Nanobody design against a VapC family toxin

The starting design is a 123-residue nanobody (VHH) modelled against a bacterial VapC family toxin from a type II toxin-antitoxin system.

Starting design: EVQLVESGGGLVQAGGSLRLFCAASGFAVEDYDIAWLRQAPGKRREWVATIFVGGTTEYADSVKDRFTISRDNAKNTVSLQMNSLKPEDTAIYFCARLRFGGDYNKVSSATYWGQGTQVTVSS

Target: MSSYLLDSDVIISFLRGEDKTINLLEDLEKIAGVPATSPICIAEVQAGVKPGEEERTNNFLDSLKIYVLDRKIANKAGEYIREYKRKGVTLLLPDALIAATCTINNIPLATYNTKHYPMPEIKFVQSFLK

Numbering runs sequentially along each chain, not by an antibody scheme. All structures and effects on binding are computed predictions, not measurements.

In CDR1, D31 rests on target V34 and D33 hydrogen-bonds to target S63. CDR2 gathers around target D62: V53 and G54 pair with its backbone, T56 hydrogen-bonds to it and F52 lies against it. Binder E58 sits near the like-charged target E55. In CDR3, F100 covers a largely nonpolar patch including target L25, P35 and F60, while Y104 reaches target E55 and N59.

1. F52Y adds a hydroxyl to the ring lying against target N59 and D62. The binder with F52Y is predicted to underperform the running best, here the starting design, by a wide margin. No reliable pose emerges, so contacts cannot explain the loss.

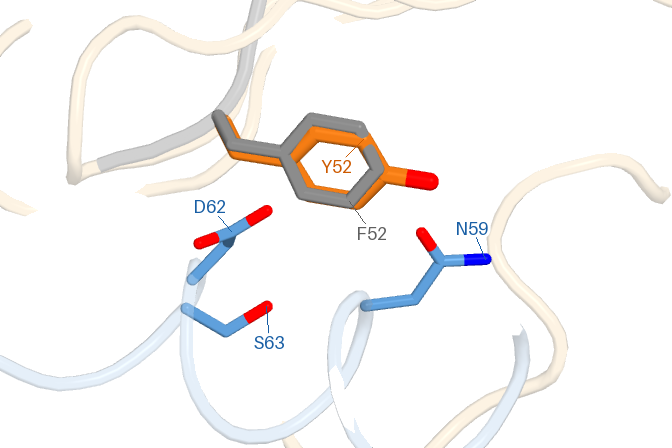
F52Y beside target N59, D62 and S63, with the old side chain gray, the new one orange and target residues blue. Each close-up shows one of several predicted models, with close polar atoms joined by dashes; the description keeps to bonds found in a majority of the models.

2. G101L puts a side chain on a CDR3 glycine that only grazes target F14. With it in place, the binder is expected to bind better. L101 lies against target F14, L25, E26 and E29, with a backbone hydrogen bond to the last, and binder R99 gains a salt bridge to target E29. Leucine probably buries nonpolar surface that glycine leaves open. G101L is carried forward.

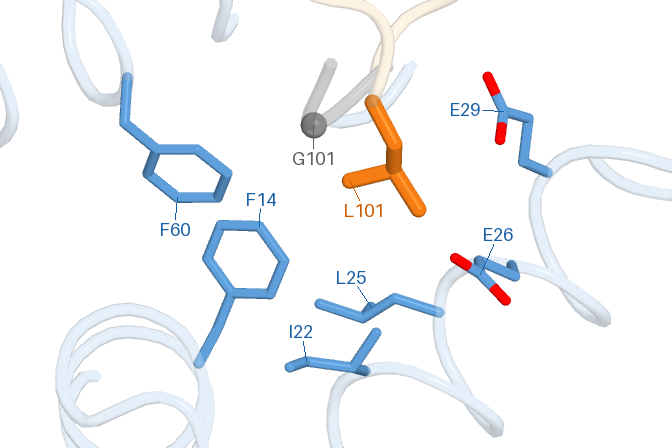
G101L with target F14, L25, E26, E29 and F60.

3. Y32L replaces a CDR1 tyrosine in faint contact with target M1 and V34. The change appears to impair predicted binding severely. L32 sits more closely on both, but binder F52 loses target N59 and D62. The closer fit at CDR1 may come at the expense of CDR2.

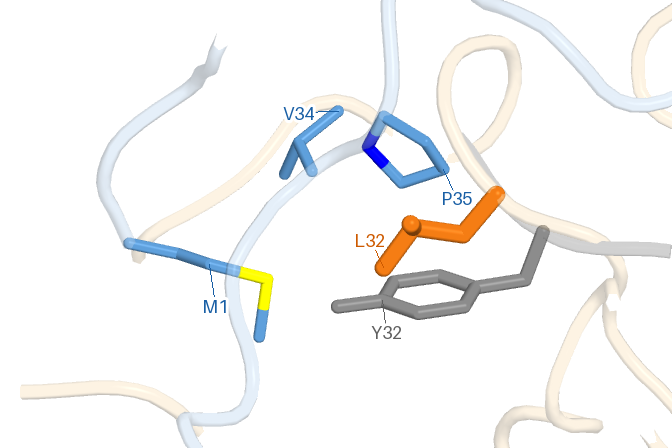
Y32L with target M1, V34 and P35.

4. D33H, V53L and G54R come together. D33 hydrogen-bonds to target S63, while V53 and G54 pair with the backbone of target D62. The variant performs far worse than the running best in the prediction. It has no dependable placement, and no single change can be blamed.

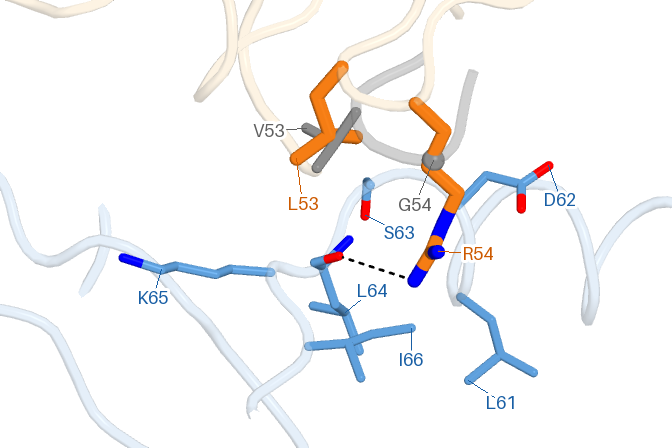
V53L and G54R along target L61 to I66.

5. G54S alters a glycine that meets target D62 through backbone alone. Judged against the running best, the modelled hold is firmer. S54 keeps that bond and adds packing and a further hydrogen bond to target D62, while binder T56 gives up its own. A small hydroxyl side chain seems well suited to this carboxylate. G54S is kept.

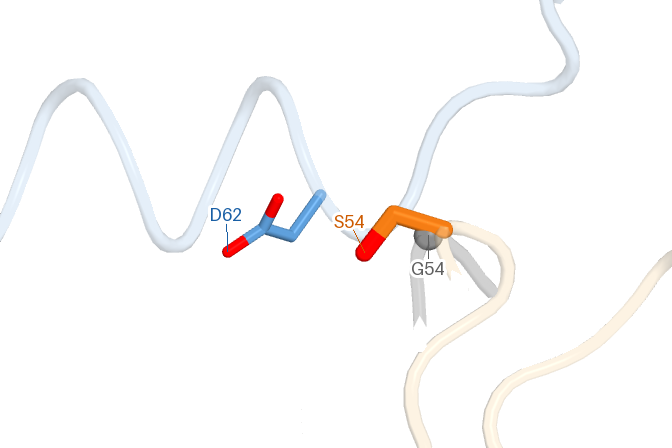
G54S beside target D62.

6. D33S, E58K and F100P span the CDRs. D33 hydrogen-bonds to target S63, E58 now has no stable partner, and F100 touches target E29, P35, F60 and L64. This binder is predicted to outbind the running best. K58 forms a salt bridge with target E55 and a hydrogen bond to target N59. P100 retains target E29 and P35 and makes a backbone hydrogen bond to target S63, which S33 only brushes. Binder L101 now reaches target F60, and binder R99 pairs with target E26. Better charge matching and a stiffer CDR3 may both help, but their shares cannot be separated. All three changes are carried forward.

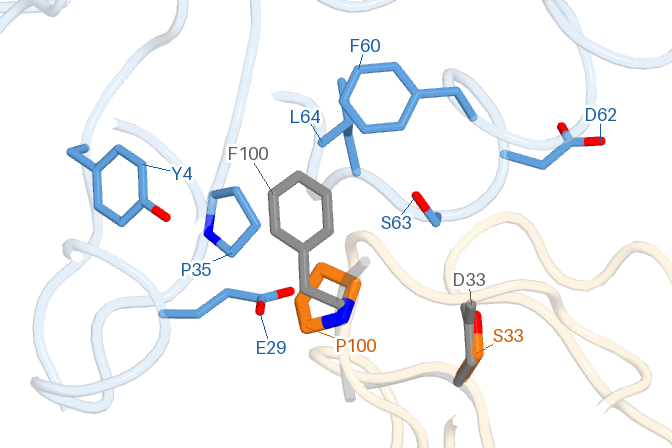
F100P and D33S with target E29, P35, F60 and S63.

7. V53G removes a side chain resting on target S63 and L64, at a position that pairs with the backbone of target D62. With glycine here, the binder is expected to bind worse. G53 loses both the packing and the backbone bond, suggesting that valine helps hold CDR2 in register.

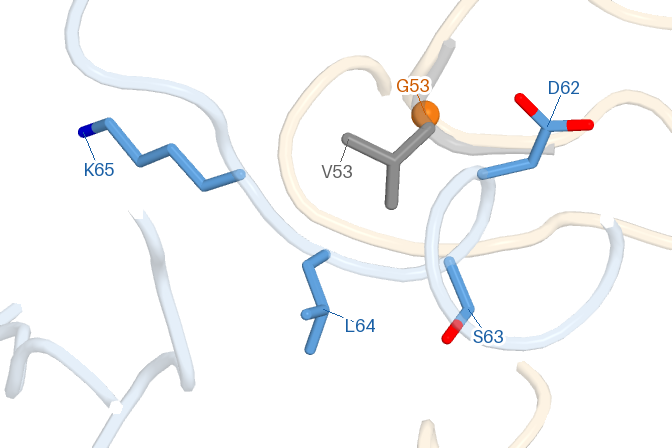
V53G with target D62, S63, L64 and K65.

8. T56N replaces a threonine that now scarcely reaches target D62. It appears to have essentially no effect on computed binding. N56 lies against that aspartate and hydrogen-bonds to it, perhaps only repaying the cost of displacing water. T56 stays.

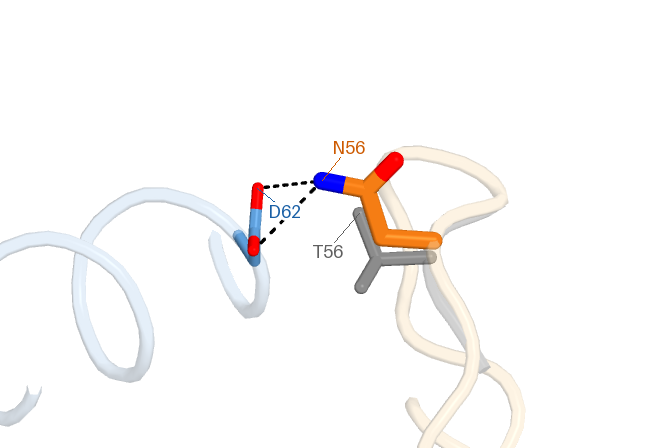
T56N beside target D62.

9. L101Y exchanges the leucine on target F14, L25, E26, E29 and F60 for an aromatic residue. The variant is predicted to perform on par with the running best. Y101 keeps most of that packing, adds target P35 and hydrogen-bonds to target Y4, but loses target E26 and the backbone bond to target E29. The patch seems to accept a ring, with gains offsetting losses. L101 stays.

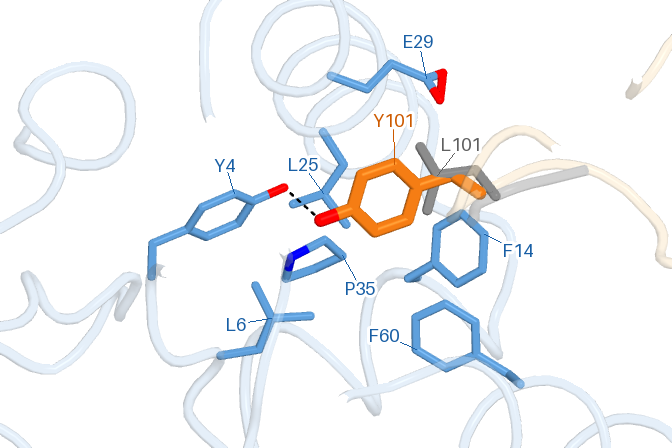
L101Y with target Y4, F14, L25, E29, P35 and F60.

10. S54K, R97K and L101R alter the serine bonded to target D62, an arginine without lasting contact, and the leucine on the nonpolar patch. Against the running best, the predicted hold is much looser. No trustworthy pose results. Burying a charge near target F14 and L25 could be costly, but this trial does not isolate that effect.

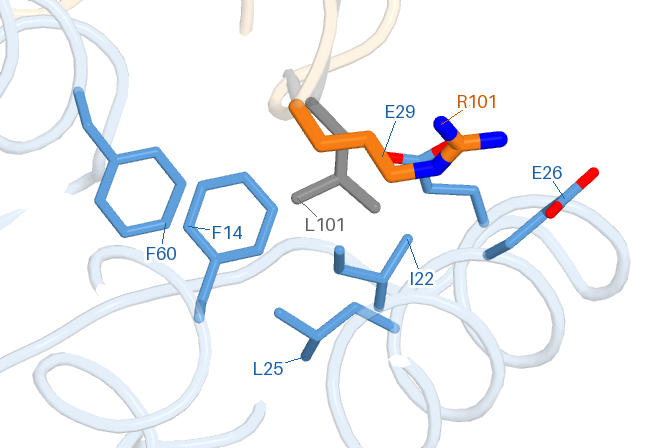
L101R with target F14, L25, E26, E29 and F60.

11. S54R, K58S and R97W are combined. S54 bonds to target D62, K58 to target E55 and N59, and R97 has no regular partner. The binder is predicted to fall far short of the running best. R54 gains a salt bridge to target D62, but S58 and W97 make no lasting contact, and binder P100 loses target E29 and S63. The new ion pair apparently cannot cover the losses.

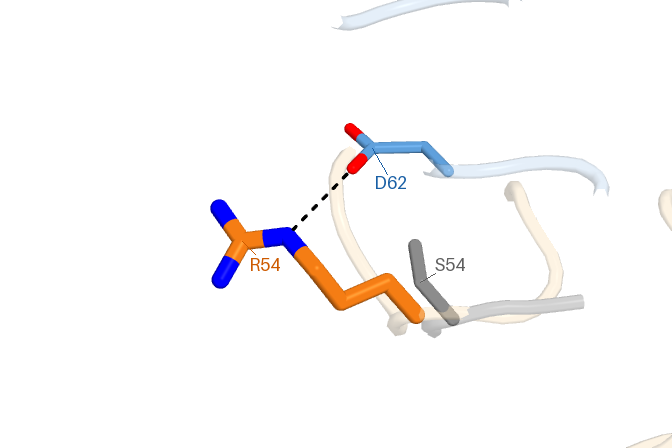
S54R beside target D62.

12. Y32H, F52I and L101I change the residues resting, respectively, on target V34, on target N59 and D62, and on the nonpolar patch. With these in place, much weaker binding is expected. H32 only skims target V34, I52 loses target N59, and I101 loses target E26. Binder V53 also loses its backbone bond, and binder K58 its salt bridge. Several small misfits may add up to unseat the loops.

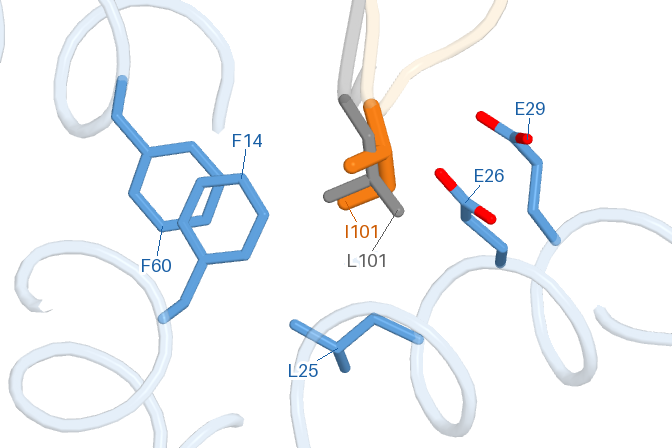
L101I with target F14, L25, E26, E29 and F60.

13. F27I, L101G and Y104F affect a residue with no stable contact, the leucine on the patch, and a tyrosine against target N59. Together they appear to impair modelled binding. I27 stays unengaged and F104 keeps target N59, but G101 merely grazes target F14, F60 and S63. Binder R97 and T111 take over target E29 from binder R99. Emptying the patch is the likeliest cause, in line with trial 2.

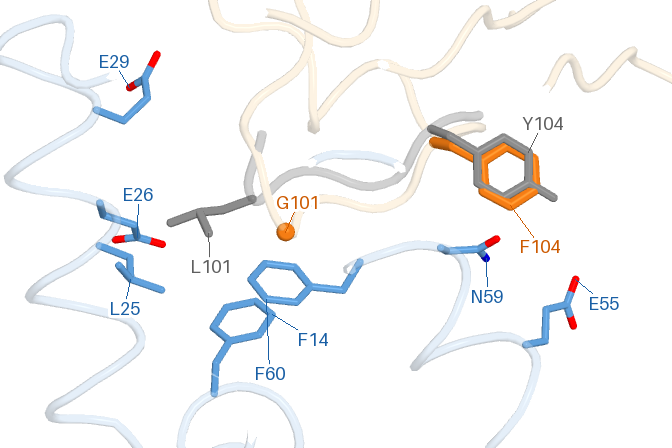
L101G and Y104F with target F14, L25, E29, N59 and F60.

14. V53W, S54G and L101F replace the valine on target S63 and L64, the serine on target D62, and the leucine on the patch. In the computation, the variant performs far worse than the running best. W53 extends to target K65 and I66, and F101 covers much the same surface as leucine, but G54 loses its bonds to target D62. That loss may contribute, though the contacts do not explain so large a drop.

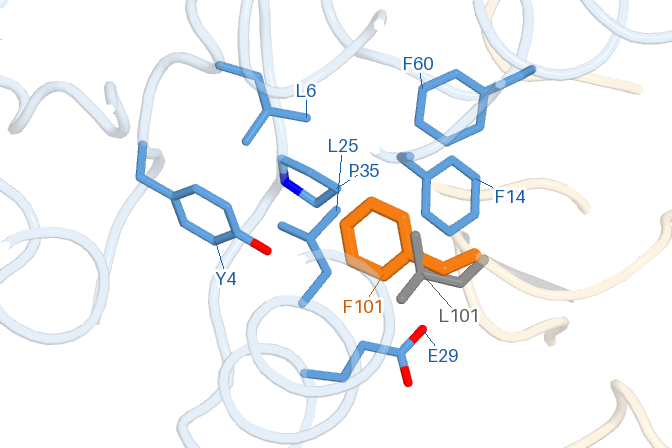
L101F with target F14, L25, E29, P35 and F60.

15. P100E replaces the proline that touches target E29 and P35 and makes a backbone bond to target S63. The computed hold is looser than that of the running best. E100 makes a backbone bond to target E29 but brings a like charge beside it. Binder Y32 loses target V34, and binder L101 loses target F60. Repulsion and a more flexible loop are both plausible causes.

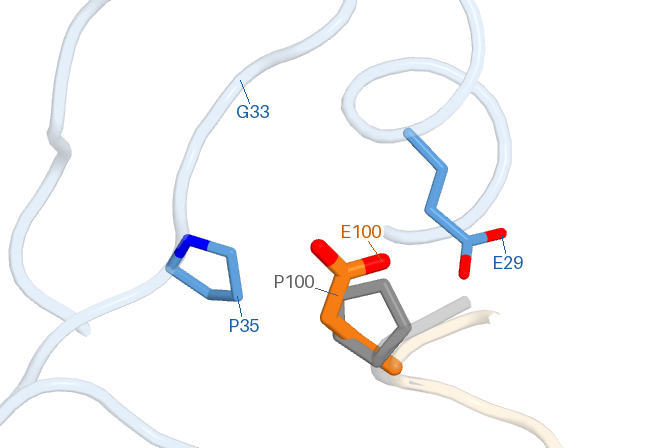
P100E with target E29, G33 and P35.

16. G26D, Y32V and L101N change an unengaged glycine, the tyrosine on target V34, and the leucine on the patch. With these changes, the binder is expected to bind worse. D26 and V32 find no steady partner, N101 keeps only target F14, and binder K58 loses its salt bridge. A short polar amide probably suits the patch poorly, although the CDR1 changes may also count.

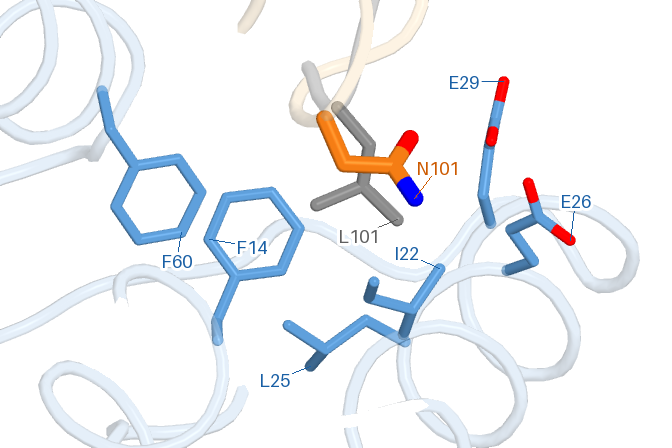
L101N with target F14, L25, E26, E29 and F60.

17. R99N removes the arginine that forms salt bridges with target E26 and E29. It appears to leave predicted binding about the same. N99 still touches target E29, but the bridges go, as do the backbone bonds made by binder P100 and L101. The ion pairs may be worth little in water, though the contacts do not fully explain this tolerance. R99 stays.

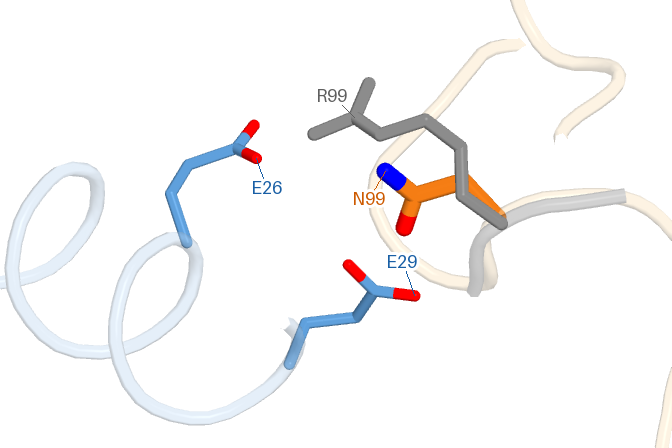
R99N with target E26 and E29.

The best design overall comes from trial 6 and carries D33S, E58K, G54S, F100P and G101L. It is predicted to bind far better than the start, with a confidently modelled interface.

Final design: EVQLVESGGGLVQAGGSLRLFCAASGFAVEDYSIAWLRQAPGKRREWVATIFVSGTTKYADSVKDRFTISRDNAKNTVSLQMNSLKPEDTAIYFCARLRPLGDYNKVSSATYWGQGTQVTVSS

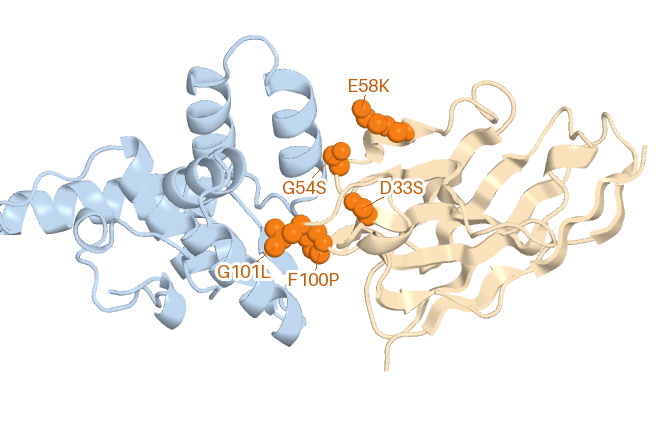
The whole final complex, with the target pale blue, the binder pale orange and side chains that differ from the start as orange spheres.

The predictions favor a binder that fills the helical patch at target F14, L25 and F60 while pairing CDR2 with target D62. Binder position 101 wants a sizeable, largely nonpolar side chain: leucine improves on glycine, and tyrosine does about as well as leucine. In CDR2 they favor phenylalanine at 52, valine at 53 to support the backbone pairing, and a small hydrogen-bonding serine at 54. Lysine at 58 facing target E55, proline at 100 and serine at 33 are favored as a group, and binder Y32 is best left on target V34. Extra polar contacts from binder positions 56 and 99 make little predicted difference.

The predictions argue against tyrosine at binder position 52, leucine at 32, glycine at 53 or 101, and an acid at 100 beside target E29. Long basic residues at binder position 54, and arginine or asparagine at 101, also look unfavorable, though they appear only alongside other changes.